# Fitting a nanobody to a helix and its neighboring strands

The surface this nanobody covers is a stretch of helix carrying acidic and hydrophobic side chains, together with the beta strands beside it. It belongs to a DUF4288 domain-containing protein from Flavihumibacter.

Target sequence: MNWYIAKIIYEIICGDGSHSPQFDEQLRLLQATDAAEAFDQANEIGLTESLRFQNDRQQLVEWKFIGVPELHLLETNAHGAELFSRIREVDNASHYREIILGRAKNLQQNKTTCQEYHFLT

Starting nanobody (VHH): QVQLQESGGGLVQAGGSLRLSCAASGGTISSYIMGWFRQAPGKEREFVAASTRISGKTYYADSVRGRFTISRDNAKNTVYLEMNSLKPEDTAVYYCAALDNYPGVLQAPESYDFWGQGTQVTVSS

Here is the predicted structure of the unmutated complex.
């Protein structure tokens, strides 16, 4: 048995869909014998956890399961272990560094101010 | 190209039991999420139950939870709906359905790709 991280995507549709498009991107931890089984399990989770309900305005709201665009094998879960690695080519190194450092500063600020949870999604 | 055929419907008194069968051909039920839906006259088709193919978990509409049981027999390529403690409001045409595609919503009839012809269940008071 191996551990996998799957990204599962839902489209949020309210009423007739004449609103700004919204998507819910989730990471799910799951166990499978191989990647094909993990992909099948992730699709089953995505579909079975889809939602359909009426909101306070009597509009139909759906979390429509779209698919599983990413699946990553976890080689280990020891402290400091590499869970996933991706080499990225970018057009402008200075710009990319500024984005990354800006995100890091934002996390540092949230660490000191006990804000509501907002996982990196 | 799976084809589904329901059977086992009929007339039953309130409090009674029935077992519906859904025989599959042209494909194997192990490849699909299998579901049961029902439609009463003048109403929309509503979700009753589903059985997942990988985990084997079962899901039920609140109105039937504890009274109905969905199950599979892979050797017979057949899905069942055991209906107990039947009520007049359970009167409907019951449909078997198979789901292979995404995107979708488990409880939504439009997410299911293949449908049977339906079997009538009538519960007399």
């Amino acid at each position: 048995m191996n551990w996998y991280i799957a990204k599962i995507i839902y489209e949020i549709i309210c009423g007739d869909g004449s609103h700004s498009p919204q998507f819910d991107e989730q990471l799910r931890l799951l166990q499978a014998t191989d990647a094909a089984e993990a992909f099948d399990q992730a699709n089953e989770i995505g579909l079975t956890e889809s939602l359909r309900f009426q909101n306070d305005r009597q509009q139909l709201v759906e979390w429509k399961f779209i698919g599983v665009p990413e699946l990553h094998l976890l080689e280990t879960n020891a402290h400091g272990a590499e869970l996933f690695s991706r080499i990225r080519e970018v057009d402008n190194a200075s710009h990319y560094r500024e984005i990354i450092l800006g995100r890091a500063k934002n996390l540092q600020q949230n660490k000191t101010t006990c804000q509501e949870y907002h996982f990196l999604t | 190209q799976v084809q589904l055929q329901e059977s086992g419907g009929g007339l039953v008194q309130a409090g009674g039991s029935l077992r519906l069968s859904c025989a599959a051909s042209g494909g194997t039920i192990s490849s699909y999420i299998m579901g049961w839906f029902r439609q009463a006259p003048g109403k929309e088709r509503e979700f009753v139950a589903a059985s997942t193919r990988i985990s084997g978990k079962t899901y039920y509409a609140d109105s039937v939870r504890g009274r109905f049981t969905i199950s599979r027999d892979n050797a017979k390529n057949t899905v069942y709906l055991e209906m107990n403690s039947l009520k007049p409001e359970d009167t409907a045409v019951y449909y078997c359905a198979a789901l292979d595609n995404y995107p979708g919503v488990l409880q939504a009839p439009e997410s299911y790709d293949f449908w049977g012809q339906g079997t009538q269940v009538t519960v007399s008071s």

The structures are computed, and every outcome comes from comparing predicted interfaces, with nothing measured. All mutations are in the nanobody, and each variant is judged against its parent, the best design so far. Numbering runs sequentially along each chain and follows no antibody scheme.

## CDR3 beside the strands

What happens with tyrosine in place of Ala108? The mutation is predicted to be strongly deleterious. This CDR3 alanine only grazes the target's Arg52, and with tyrosine the nanobody has no reliable placement. There may be too little room for a ring.

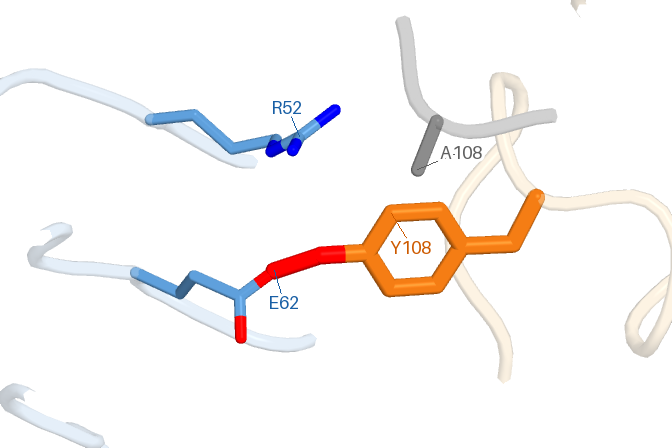
Tyrosine in place of Ala108 near target Arg52 and Glu62, with the old side chain gray, the new one orange and target residues blue. In every panel, a dashed line is a polar contact in that particular model; the text counts only contacts that most of the models share.

How about serine in place of Gly104 with glycine in place of Leu106? The pair comes out far behind in the prediction. In the parent, Gly104 forms a backbone-to-backbone hydrogen bond with target Phe65, while Leu106 rests against target Leu47 and Thr48 and makes a backbone hydrogen bond to target Ser50. The variant yields no convincing complex, possibly from crowding at 104, lost hydrophobic surface at 106, or both.

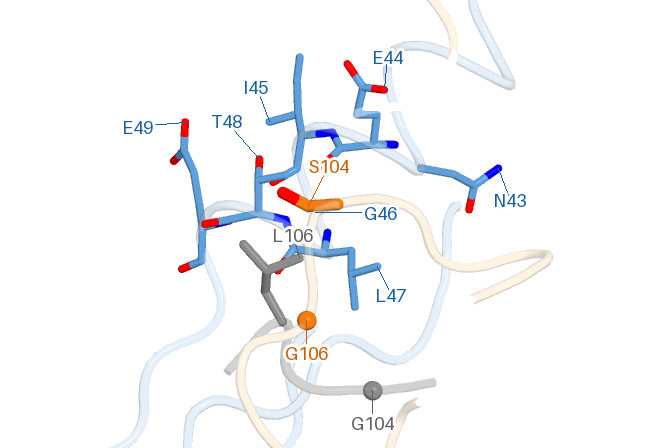
Serine in place of Gly104 and glycine in place of Leu106, laid onto the parent's pose beside target Asn43 through Glu49.

What about just tyrosine in place of Leu106? This is predicted to be deleterious, and the docking becomes uncertain. Leucine's branched side chain probably fits against target Leu47 and Thr48 better than a long, flat ring.

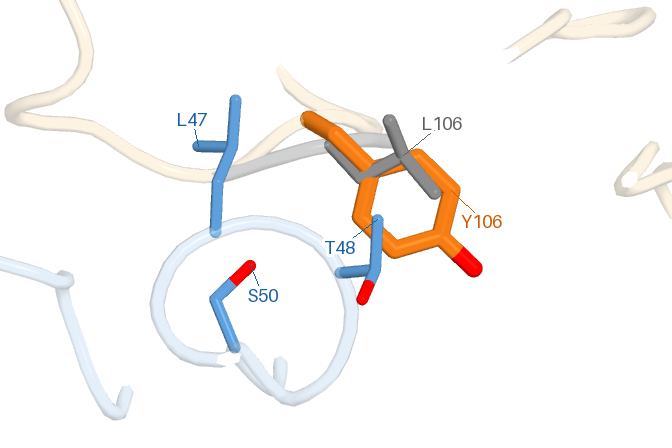
Tyrosine in place of Leu106, with target Leu47, Thr48 and Ser50.

How does glutamate in place of Ala108 fare? It falls far behind in the prediction. A salt bridge to target Arg52 looks plausible on paper, but no dependable arrangement emerges. The added bulk, or repulsion from target Glu62, could be responsible.

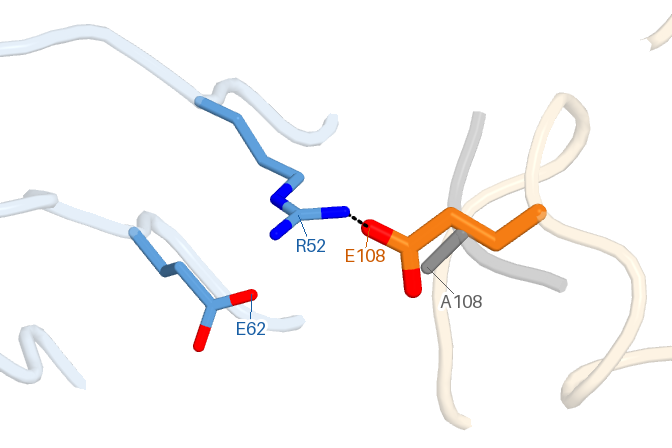
Glutamate in place of Ala108, with target Arg52 and Glu62.

## CDR2 and CDR3 along the helix

What follows from glutamine in place of Arg53 and glutamate in place of Ser55? Together they are predicted to be highly deleterious. Arg53 forms a salt bridge with target Asp40, and both original CDR2 residues hydrogen-bond to target Glu44. The variant cannot be placed with confidence, perhaps because it makes the loop more negative beside an acidic patch.

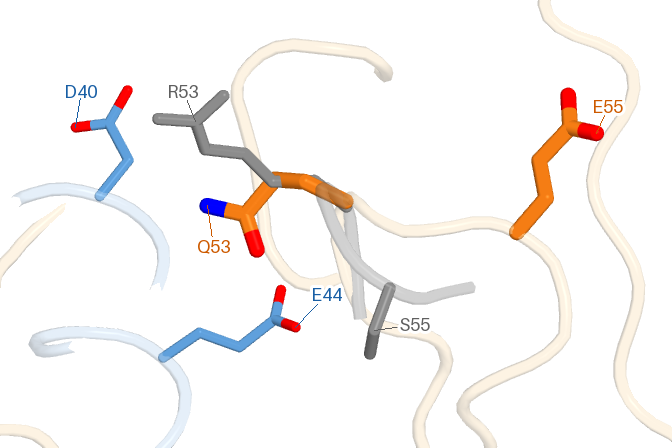
Glutamine in place of Arg53 and glutamate in place of Ser55, laid onto the parent's pose near target Asp40 and Glu44.

And glutamine in place of Tyr59, valine in place of Leu99 and threonine in place of Tyr102? This variant comes out behind in the prediction. In the parent, Tyr59 leans on target Thr48, Leu99 on target Leu47, and Tyr102 on target Asn43 and Phe65. Shrinking all three may remove too much packing, though the new complex is too uncertain to show it.

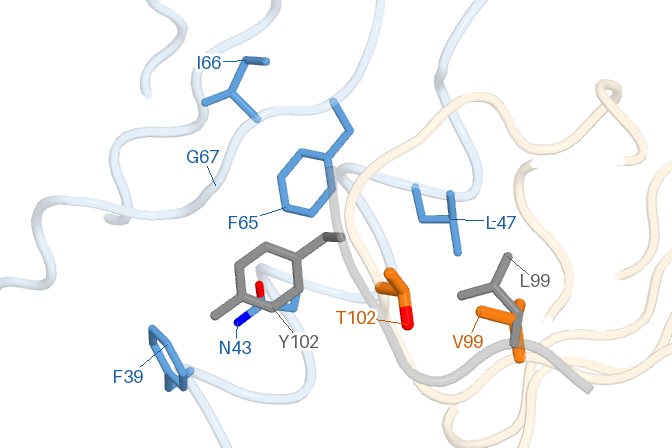
Threonine in place of Tyr102 and valine in place of Leu99, with target residues including Asn43, Leu47 and Phe65.

What of leucine in place of both Tyr59 and Tyr102, plus serine in place of Ala108? The combination is predicted to be neutral, so the parent stays. Leu59 still meets target Thr48, Leu102 only brushes target Leu47, and Ser108 skims target Arg52 and Glu62. The nanobody's Val105 gains contact with that glutamate, while its Glu110 loses both a salt bridge to target Arg52 and an unfavorable approach to target Glu62. Gains and losses may cancel.

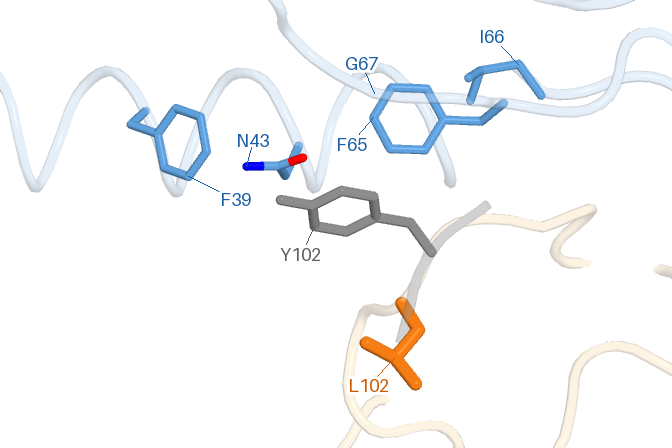
Leucine in place of Tyr102, with target residues including Asn43, Phe65 and Ile66.

Does anything change with lysine in place of Arg53 and serine in place of Tyr59? The variant comes out about level in the prediction and is not kept. Lys53 retains the backbone hydrogen bond to target Glu44 without the salt bridge to target Asp40, and Ser59 loses touch with target Thr48. Neither lost contact seems essential.

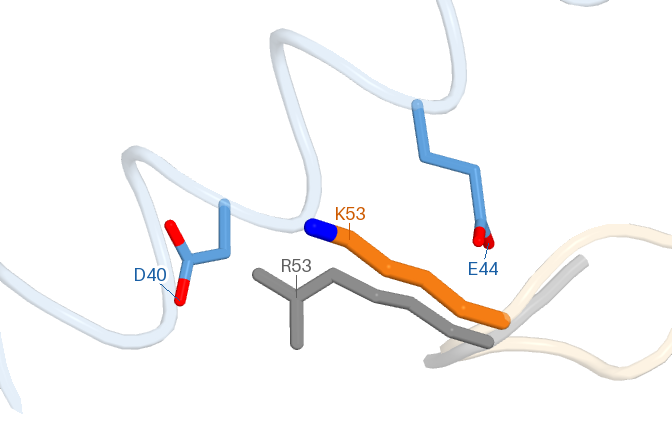
Lysine in place of Arg53, with target Asp40 and Glu44.

## Around the backbone pairing

What does phenylalanine in place of Gly104 do? It is predicted to be severely deleterious, leaving no trustworthy pose. Glycine's lack of a side chain probably lets the loop approach closely enough to bond with the backbone of target Phe65, which also fits the earlier serine variant.

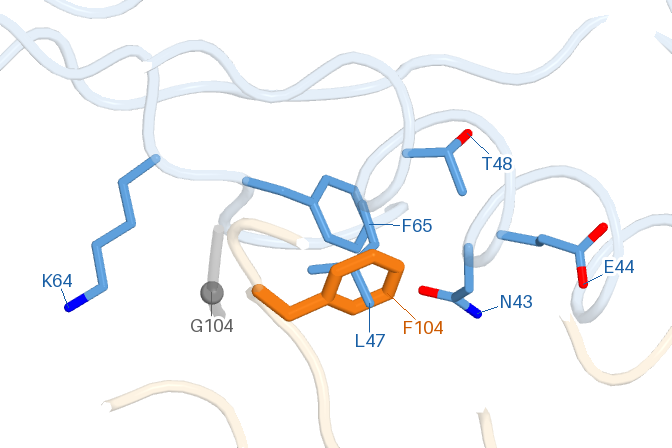
Phenylalanine in place of Gly104, laid onto the parent's pose with target residues including Leu47, Lys64 and Phe65.

How do leucine in place of Ile54, isoleucine in place of Val105 and glutamate in place of Ala108 fare together? They land far behind in the prediction. The parent's Ile54 lies against target Asp40 and Glu44, and its Val105 against target Ser50 and Lys64, but the variant's contacts cannot be read reliably. Glu108 did similar damage alone, so this says little about the other two mutations.

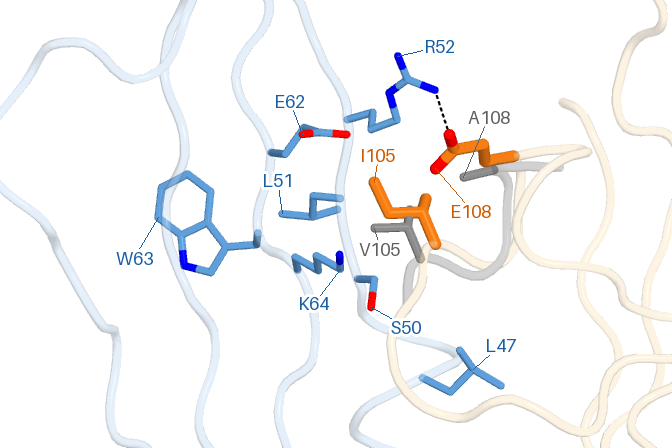
Isoleucine in place of Val105 and glutamate in place of Ala108, with target residues including Ser50, Arg52, Glu62 and Lys64.

What about asparagine in place of Tyr59 with valine in place of Pro103? The pair is predicted to be beneficial, and this variant becomes the parent. Asn59 scarcely reaches target Thr48, and Val103 keeps proline's contact with target Ile66 but not with target Lys64. Nearby, Tyr102 now meets target Glu44, and Val105 meets target Glu62. Removing proline's rigid ring may let CDR3 settle differently, but neither mutation can be credited alone.

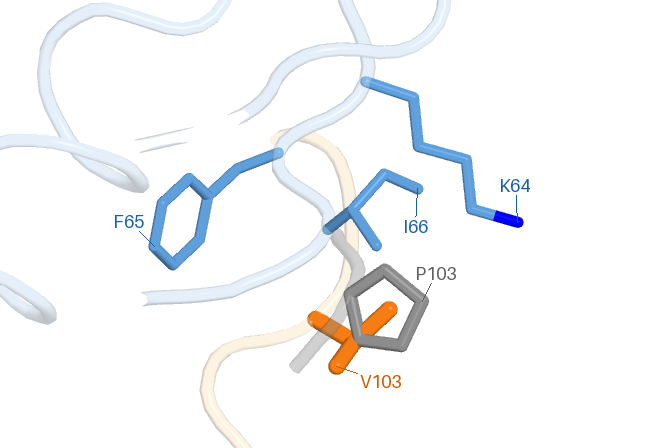
Valine in place of Pro103, with target Lys64, Phe65 and Ile66.

## The helix face and its margins

What is the effect of lysine in place of Leu99? It comes out ahead in the prediction and is carried forward. Like leucine, lysine lies against target Leu47, presumably using its hydrocarbon stem, and its charge may suit the acidic helix. The nanobody's Thr52 regains a hydrogen bond to target Glu44, its Tyr102 adds another, and its Ala108 settles against target Arg52. Meanwhile, Arg53 loses its salt bridge to target Asp40, and Val103 loosens from target Ile66.

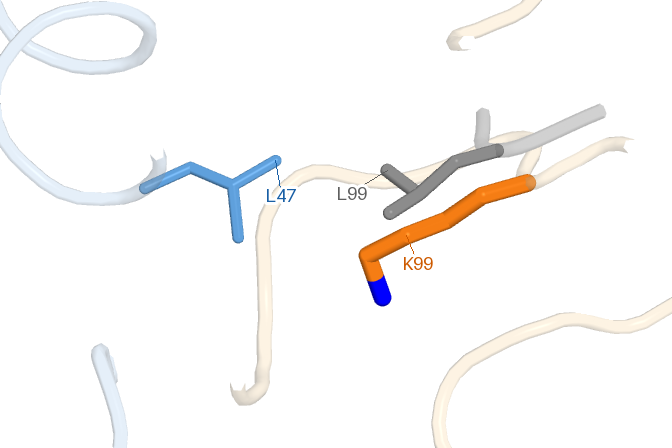
Lysine in place of Leu99, with target Leu47.

Where do asparagine in place of Arg53, leucine in place of Ile54 and aspartate in place of Glu110 lead? The trio is predicted to be beneficial, and all three join the parent. Leu54 covers target Gln41 as well as Asp40 and Glu44, although positions 53 and 54 lose their backbone hydrogen bonds to that glutamate. Neither Asn53 nor Asp110 holds a lasting contact, so position 110 gives up both its attraction to target Arg52 and its repulsion from target Glu62. Val105 now reaches target Arg52, while Tyr102 loses its hydrogen bond. Broader packing may outweigh the lost polar contacts, but the contributions cannot be separated.

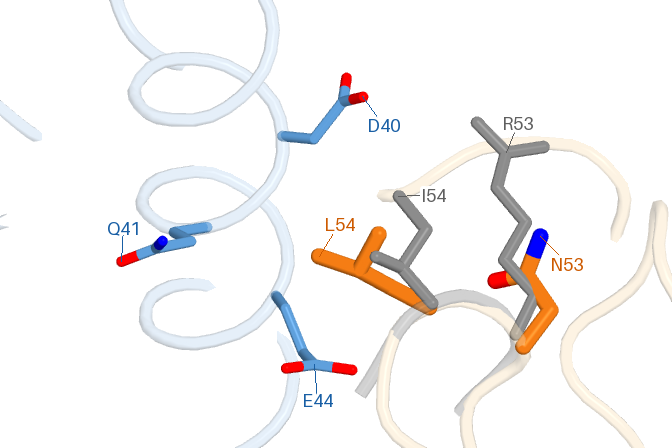
Leucine in place of Ile54 and asparagine in place of Arg53, with target Asp40, Gln41 and Glu44.

What comes of isoleucine in place of Tyr102 with glutamate in place of Ala108? This is predicted to be strongly deleterious. The parent's Tyr102 spans target Asn43, Glu44, Leu47 and Phe65, and its Ala108 sits against target Arg52. The variant finds no settled position, as with every Glu108 variant, so isoleucine's own effect is unclear.

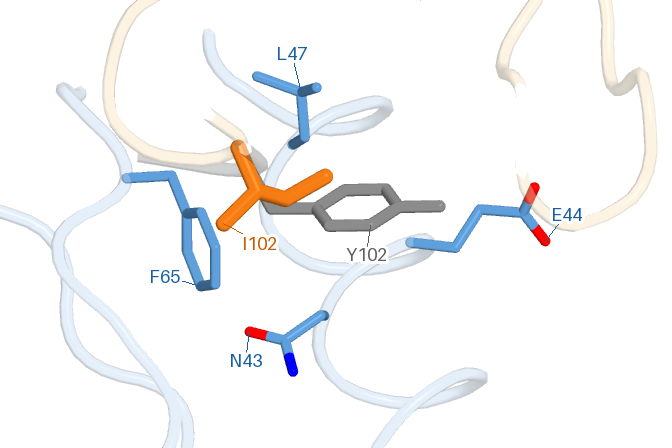
Isoleucine in place of Tyr102, with target Asn43, Glu44, Leu47 and Phe65.

How about lysine in place of Leu54 with leucine in place of Tyr102? The variant comes out far behind in the prediction, with no credible docking. Lysine might seem a match for target Asp40 and Glu44, but leucine's packing there may matter more. Losing tyrosine's broad ring could also contribute, although Leu102 appeared in a neutral variant of an earlier parent.

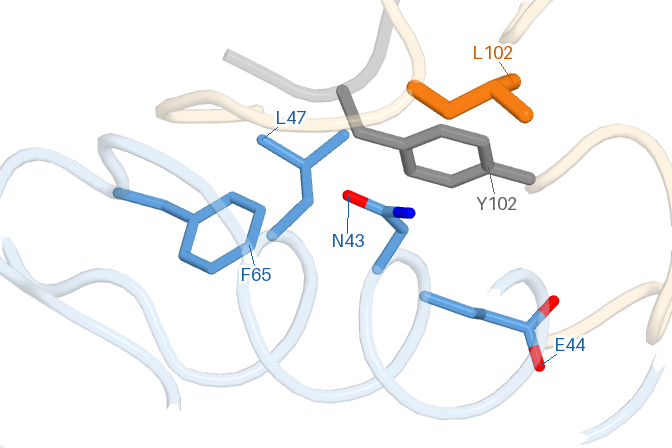
Leucine in place of Tyr102, laid onto the parent's pose with target Asn43, Glu44, Leu47 and Phe65.

## The whole interface

The best design carries Asn53, Leu54, Asn59, Lys99, Val103 and Asp110. It comes out far ahead of the starting nanobody in the prediction, and its interface is modelled with moderate confidence.

Final sequence: QVQLQESGGGLVQAGGSLRLSCAASGGTISSYIMGWFRQAPGKEREFVAASTNLSGKTNYADSVRGRFTISRDNAKNTVYLEMNSLKPEDTAVYYCAAKDNYVGVLQAPDSYDFWGQGTQVTVSS

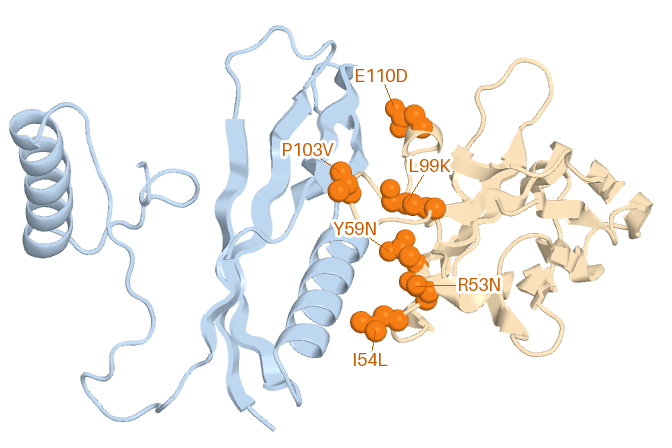
The final complex, with the target pale blue, the nanobody pale orange and side chains that differ from the start as orange spheres.

Along the helix, the predictions favor small hydroxyl side chains at nanobody positions 52 and 55 for hydrogen bonds to target Glu44, with an aliphatic residue at 54. Target Leu47 is surrounded by the nanobody's Ile33, Lys99, Tyr102 and Leu106. Lysine at 99 is the only gain traced to a single mutation, and leucine is preferred to tyrosine at 106.

Along the strands, they favor glycine at 104 for backbone pairing with target Phe65, and a small residue at 108 beside target Arg52. Compact hydrophobic side chains flank the glycine in the final model, with Val103 against target Ile66 and Val105 against target Arg52, Glu62 and Lys64.

The predictions argue against bulk at 104 and against tyrosine or glutamate at 108. Glutamate at 55 and lysine at 54 are suspect too, though each was tried only in combination. The starting salt bridges appear dispensable, so the features to preserve are close packing and the hydrogen bonds to target Glu44, Ser50 and Phe65.